Reading mutations in a minibinder against a LamG-like protein

The starting design is a 73-residue minibinder that sets three helices and nearby loops against its target, a LamG-like jellyroll fold domain-containing protein from Poribacteria bacterium. All structures and binding outcomes here are computed, not measured.

Target sequence: MILWQHVFNPNYVGRGRIFMLNSKYVGYYIILSFLMICGYSISVHAQDKHTVLLYTFETGKGDTVKDHSGKGNDGKLMGTNWGAGKFRTGLEFAGNAKREFIEIPDSDTLDLVDGLTIEMWIYLNTPSTAGGTGATKESTYKFGPRSDSKVLHRMVTTEKAWGAAVVISNAELPLNTWVHIAGTYDSKSGDGIIYIDGKEDNKGTIGGKIVPNNDVLWIGRGAGPFLDGKIDEVRISNIARSRKEINQLMNLGIEGALSVTPKDKLASTWGNIKIRFIQ

Starting design: MAGELSEEEIRELYKEYLEKGGGILPNYSPDSPKYQAILAIEEFVDFYPAHSDIDDEEAFKEFLEHLEEFLKR

Folding the sequences together gives this model.
């Protein structure tokens, strides 16, 4: 541990080495100064061309969930309540008694043919709350907890029908705590993978390309079961994201990840403003 | 089942569910026997995907036991 006063200590000046201050320390100052001047250019993207739905839930009011993916997949709240999330604000769901969910109209951007990732922070209530689901587009893809608190990862592919195209987690999700879940599928490998808290929990071979349909997308329900719990931080992607990509977003949160990459967005906006004012 | 749905009707609902998913639920009244049967089918298929072949008589017998338990809740 090197203190600032230690670096500029007059005792080092008296020995003739202080003017050449340890080149290691000069390198630190150059690197830190460069980072401060150029801003932080860390490429952690919550939003990229593969992101088709991105919900922060930070609006905290109204009946619309804003999609930050740029694909226009805003959701309508069907009776859900804003509340405390994993990161500031999230949504609360009161199970089969209240039948609360988010409804997203169908769009071509939700046609996840070559692969997918569905990821979220989820909180399961106790004891009445072991049912429901995370995300469901009926007869094309479904991902989330079932009534025994295991995670269901299901789809329809060119090779397997709804009933057979499934991966189920080995672990049961803990109750009354936030947990991160992610499901991936890659048509090239044919593998579906479930991650819990950023660790691979189970993997299965399904095979084939996902078959899209025109149904609405639901968050917080299946066809019959309704979540009793909370959701925060939903991302849906049209590729199978790596474990590293899942862990990066999980650890930073969507707002944290957007804050790390605001330079790309600000630079684009700033460039447009500069051109207008200079010319 | 309490004399409301025949076994053949249940098989047809199960097949319809495997083809179309739970999106068929709005076609039925929530109080109807068919609606409740579809909920039981959804739960069974979610828990027992290896038994989703309704032409397997042992799997269908297991489903009928599940349905009976489901209706008692």
């Amino acid at each position: 541990m090197i203190l600032w006063q230690h670096v500029f200590n007059p005792n080092y000046v008296g020995r003739g080495r202080i003017f050449m201050l340890n080149s290691k320390y000069v390198g630190y100052y150059i690197i830190l100064s460069f980072l401060m001047i150029c801003g932080y250019s860390i490429s952690v993207h919550a939003q990229d061309k593969h992101t088709v739905l991105l919900y922060t839930f930070e609006t905290g009011k109204g009946d619309t969930v804003k999609d930050h993916s740029g694909k226009g997949n805003d959701g309508k709240l069907m009776g859900t309540n804003w509340g405390a999330g994993k990161f500031r604000t999230g949504l609360e769901f009161a199970g089969n008694a209240k039948r609360e969910f988010i409804e997203i109209p169908d769009s071509d951007t939700l046609d996840l043919v070559d692969g997918l990732t569905i990821e979220m922070w989820i909180y399961l209530n106790t004891p009445s709350t072991a049912g429901g689901t995370g995300a469901t587009k009926e007869s094309t893809y479904k991902f989330g907890p079932r009534s025994d608190s295991k995670v269901l990862h299901r789809m329809v592919t060119t090779e397997k029908a709804w009933g057979a195209a499934v991966v189920i987690s080995n672990a049961e999700l803990p109750l009354n705590t936030w947990v991160h879940i992610a499901g991936t599928y890659d048509s090239k490998s044919g593998d579906g993978i479930i991650y819990i808290d950023g660790k691979e929990d189970n993997k299965g071979t399904i095979g084939g390309k996902i078959v899209p349909n025109n149904d609405v997308l639901w968050i917080g329900r299946g066809a019959g079961p309704f979540l009793d719990g909370k959701i925060d931080e939903v991302r849906i992607s049209n590729i199978a994201r790596s474990r590293k990509e899942i862990n990066q977003l999980m650890n930073l949160g969507i707002e944290g990840a957007l804050s790390v990459t605001p330079k790309d967005k600000l630079a684009s906006t700033w460039g447009n403003i500069k051109i207008r004012f200079i010319q | 089942m309490a004399g409301e749905l025949s076994e053949e009707e249940i098989r047809e609902l199960y097949k319809e569910y495997l083809e179309k998913g739970g999106g068929i639920l709005p076609n039925y009244s929530p109080d109807s026997p068919k609606y409740q049967a579809i909920l039981a089918i959804e739960e069974f298929v979610d828990f027992y995907p290896a038994h989703s072949d309704i032409d397997d008589e042992e799997a269908f017998k297991e489903f009928l036991e599940h349905l009976e338990e489901f209706l008692k809740r």

On the binder's third helix, Glu42 and Asp46 meet target Lys142, and Asp46 also reaches target Arg154. Binder residues Lys20 to Gly22 lie along the target loop bearing Glu138 and Ser139, while binder Tyr17 rests on target Trp162. Each candidate mutates the best binder so far, called the template, and is compared with it.

1. Binder Ser29 has no steady contact, while Glu42 pairs with target Lys142 and hydrogen-bonds to the backbone of target Ala223 and Gly224. True or false: S29A with E42R would cost some binding? Prediction: True, binding is lost. No reliable pose emerges. Arginine may repel the lysine, but the two mutations are not separated.

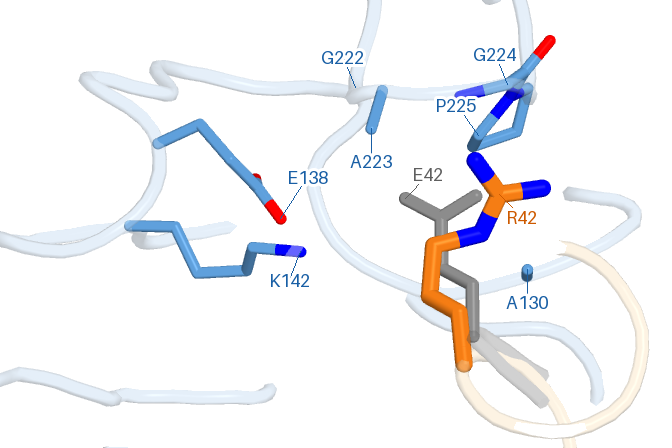
E42R near target Lys142, Ala223 and Gly224, with the old side chain gray, the new one orange and target residues blue. The close-ups each come from a single predicted structure, whose polar contacts are dashed; only those that persist from model to model count as bonds in the text.

2. Binder Gly22 makes a backbone hydrogen bond to target Glu138. What does G22E do to affinity? Prediction: It lowers it. The binder's placement becomes uncertain, perhaps because the added acid crowds the loop and repels that glutamate.

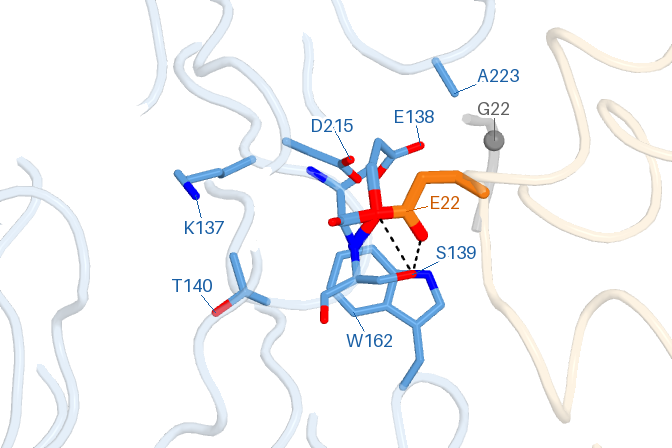
G22E near target Glu138 and Ser139.

3. E42D shortens the binder acid that pairs with target Lys142. Would dropping this candidate mean missing a better binder? Prediction: No, it binds about the same, and the template keeps Glu42. Retaining the charge may be enough, though there is no dependable pose to confirm a salt bridge.

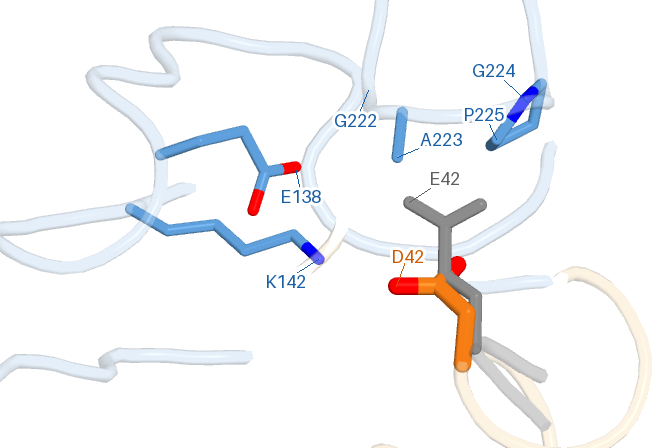
E42D near target Glu138, Lys142 and Ala223.

4. Binder Asp46 forms salt bridges with target Lys142 and Arg154 and touches target Leu152. Does D46M weaken or strengthen the association? Prediction: It weakens it. The new contacts are unresolved, but neutral methionine cannot form salt bridges, which likely explains the loss.

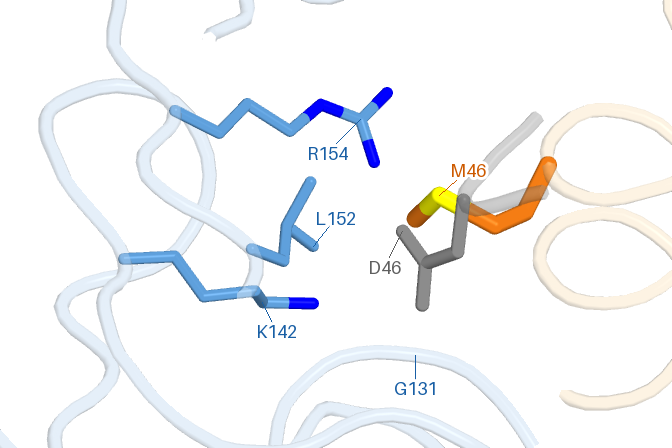
D46M near target Lys142, Leu152 and Arg154.

5. D46L puts a branched hydrocarbon in place of the same bridging aspartate. True or false: this would cost some binding? Prediction: True, binding declines. No pose is convincing. Any nonpolar contact with target Leu152 apparently fails to repay the lost charge pairing.

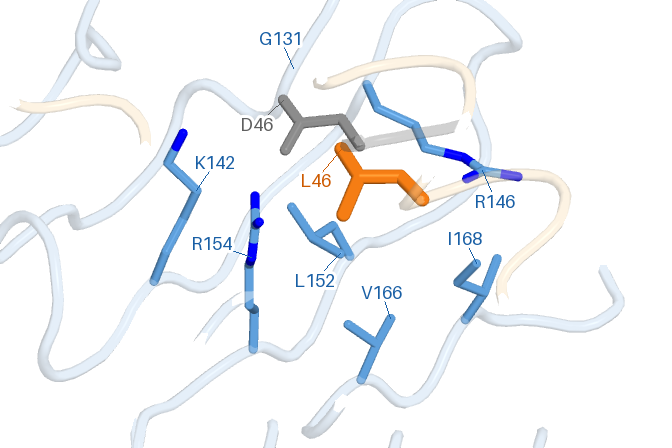
D46L near target Lys142, Leu152 and Arg154.

6. Binder Phe47 lies against target Arg146, Ser147 and Asp148. What does F47N do to affinity? Prediction: It raises it greatly, and this candidate becomes the template. Asn47 hydrogen-bonds to target Ser147 and to the backbone of target Thr129 and Ser147, suggesting that a small amide suits these polar loops better than an aromatic ring. Elsewhere, binder Leu18 and Gly23 gain backbone hydrogen bonds to target Gly163 and Ser139 respectively, while binder Leu25, Pro49 and Ser52 lose packing contacts.

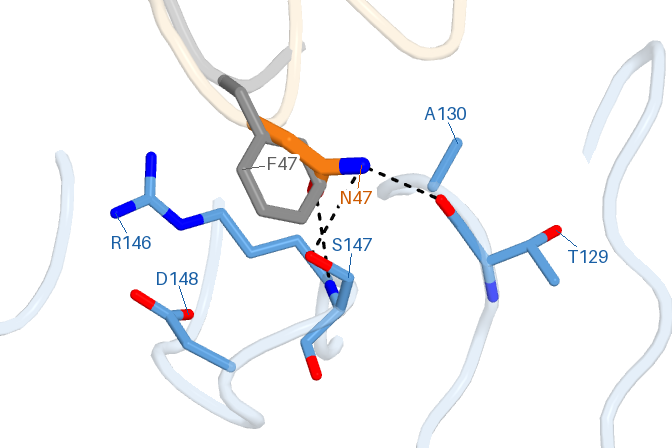
F47N near target Thr129, Arg146, Ser147 and Asp148.

7. Binder His51 sits in a loop with no lasting target contact. Would leaving out H51P mean missing a better binder? Prediction: No, binding falls sharply. The binder cannot be placed reliably, and the contacts do not explain why. Proline may restrict the loop's shape.

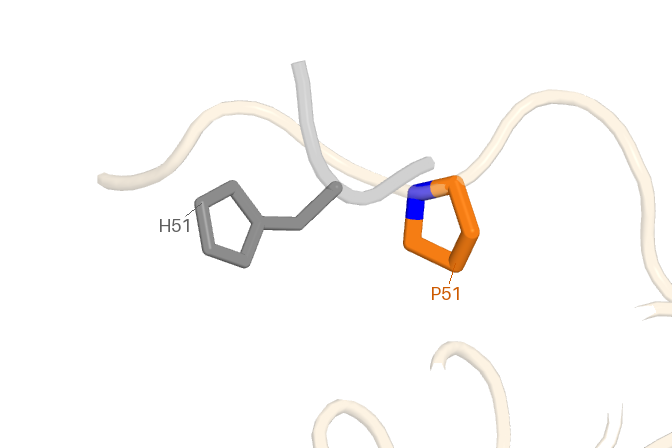
H51P laid onto the template's pose, with no target residue close enough to draw.

8. Binder Tyr17 packs against and hydrogen-bonds to target Trp162, while Asp46 bridges target Lys142 and Arg154. Does Y17M with D46M weaken or strengthen the association? Prediction: It weakens it greatly, leaving no trustworthy pose. Since D46M alone hurts the starting design, the part played by Y17M is unknown.

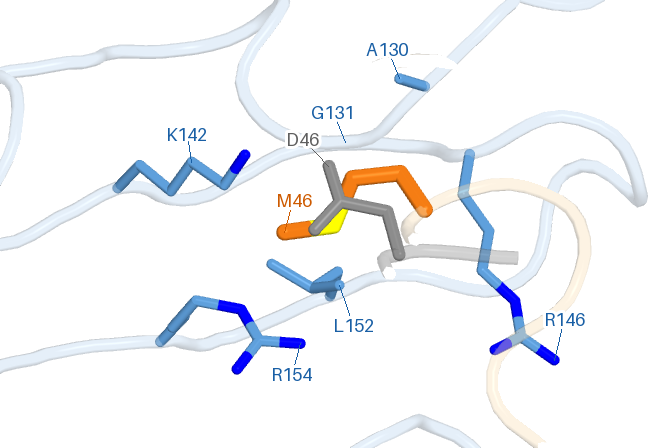
D46M laid onto the template's pose, near target Gly131, Lys142 and Arg154.

9. Binder Gly23, in the second helix, makes a backbone hydrogen bond to target Ser139. True or false: G23R would cost some binding? Prediction: True, and the loss is large. Arg23 touches target Ser139 and gains a salt bridge to target Asp215, but the hydrogen bond disappears. A close backbone fit seems to matter more here than an added charge pair.

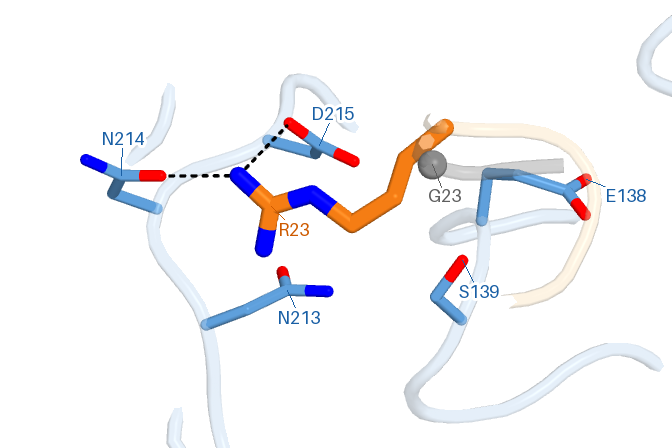
G23R near target Ser139 and Asp215.

10. Neither binder Pro26, in the second helix, nor His51 contacts the target steadily. What does P26K with H51P do to affinity? Prediction: It raises it, and both mutations join F47N in the template. Lys26 forms a salt bridge with target Asp215, and Pro51 rests on target Val166. Because H51P alone is harmful, the lysine probably drives the gain, though it is not tested without Pro51.

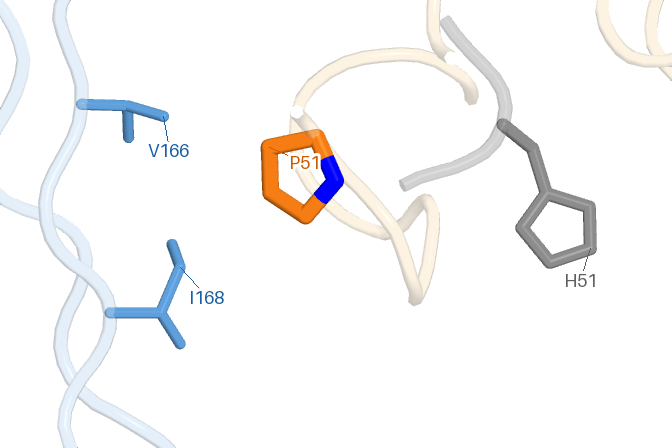
H51P near target Val166 and Ile168, with the old binder laid onto the new pose.

11. Binder Gly22 now makes backbone hydrogen bonds to target Glu138 and Ser139, and Asp46 keeps its salt bridges. Would skipping G22Y with D46T mean missing a better binder? Prediction: No, binding drops steeply. No clear pose remains. Tyrosine may crowd the loop and threonine lacks the charge, so either could be responsible.

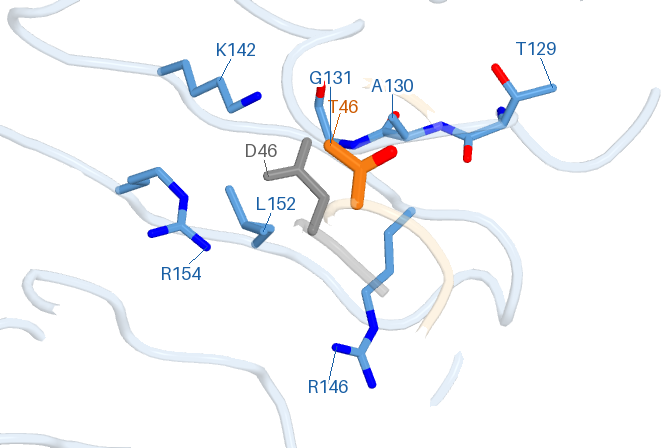
D46T laid onto the template's pose, near target Lys142 and Arg154.

12. Binder Gly23 bonds to target Ser139, and binder Glu42 pairs with target Lys142. Does G23D with E42Q weaken or strengthen the association? Prediction: It weakens it severely. Asp23 keeps the backbone bond but sits near the like charge of target Asp215, while Gln42 only grazes the target. Repulsion and the missing salt bridge may both contribute.

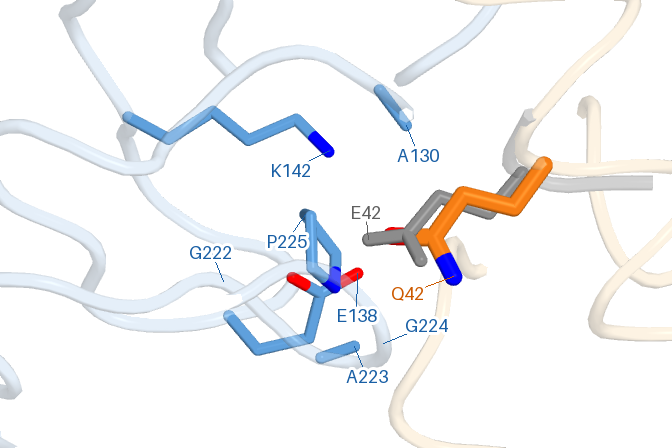
E42Q near target Lys142, Ala223 and Gly224.

13. Binder Leu39, in the third helix, just brushes target Ala223 and Gly224. True or false: L39Y would cost some binding? Prediction: False, binding stays about the same, and the template keeps Leu39. Tyrosine packs more fully against both residues, but that extra contact seems to add little.

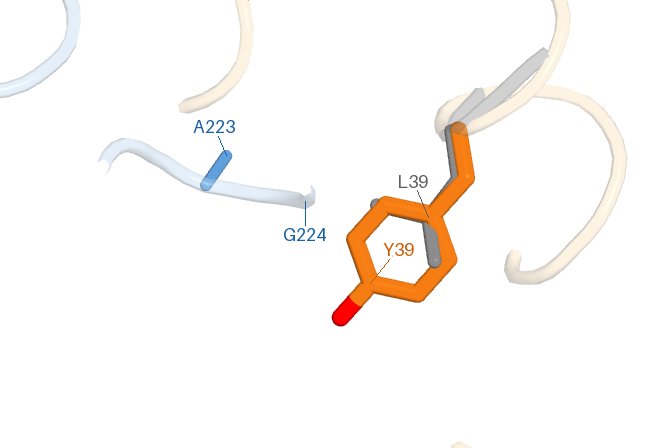
L39Y near target Ala223 and Gly224.

14. Besides its salt bridges, binder Asp46 hydrogen-bonds to the backbone of target Gly131. What does D46Y do to affinity? Prediction: It lowers it greatly. The pose is uncertain, but a bulky neutral ring presumably cannot replace a compact acid between positive side chains.

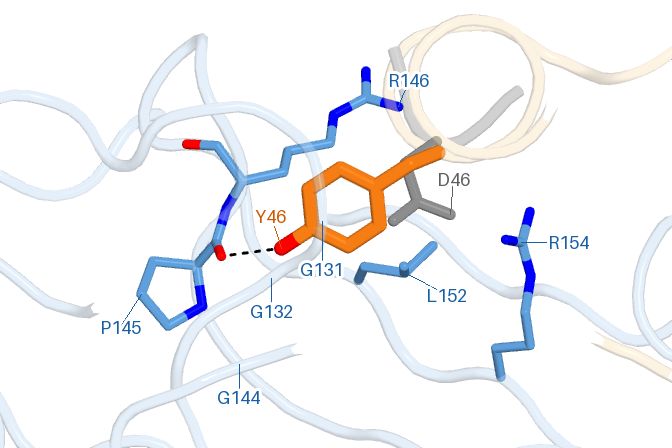
D46Y near target Gly131, Leu152 and Arg154.

15. Binder Glu42 holds target Lys142 and the backbone of target Ala223 and Gly224, yet lies near the negative target Glu138. Would passing over E42Q alone mean missing a better binder? Prediction: No, binding declines sharply. Gln42 keeps only its packing against target Ala130, and binder Gly22 and Gly23 lose their bonds to target Ser139. The acid's attractions appear to outweigh any nearby repulsion.

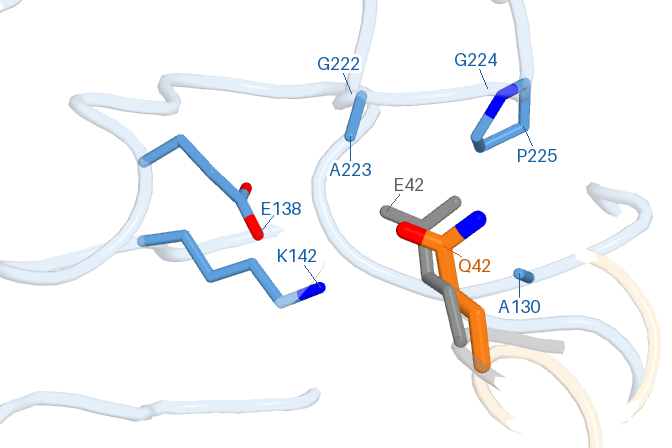
E42Q near target Ala130, Glu138 and Lys142.

The best design overall is candidate 10, which carries P26K, F47N and H51P. It is predicted to bind far better than the start, with a confidently modelled interface.

Final design: MAGELSEEEIRELYKEYLEKGGGILKNYSPDSPKYQAILAIEEFVDNYPAPSDIDDEEAFKEFLEHLEEFLKR

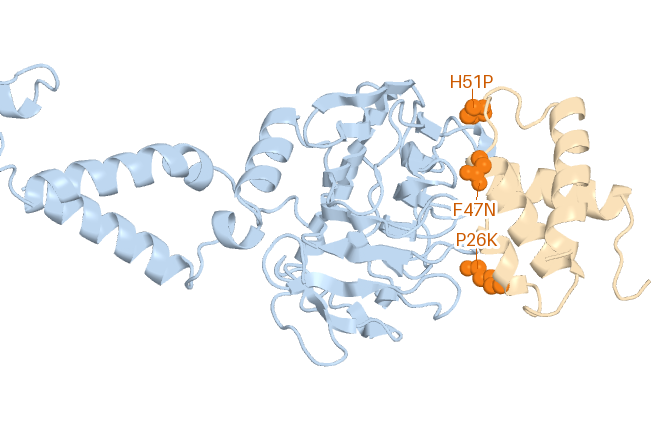
The final complex, with the target pale blue, the binder pale orange and the side chains from P26K, F47N and H51P as orange spheres.

The predictions favor acids at binder positions 42 and 46, facing the target's Lys142 and Arg154 patch. Aspartate outperforms every replacement tried at 46, while glutamate and aspartate fare similarly at 42 in the starting design. Position 47 favors a small hydrogen-bonding asparagine over phenylalanine. Glycines at 22 and 23 appear to let the binder hug target Glu138 and Ser139, and Lys26, paired with target Asp215, is favored in combination with Pro51. Binder Tyr17 and Leu18 complete the modelled interface at target Trp162 and Gly163, though their side-chain needs remain unsettled. The predictions argue against removing either acid's charge, adding side chains at those glycines, or introducing Pro51 without Lys26.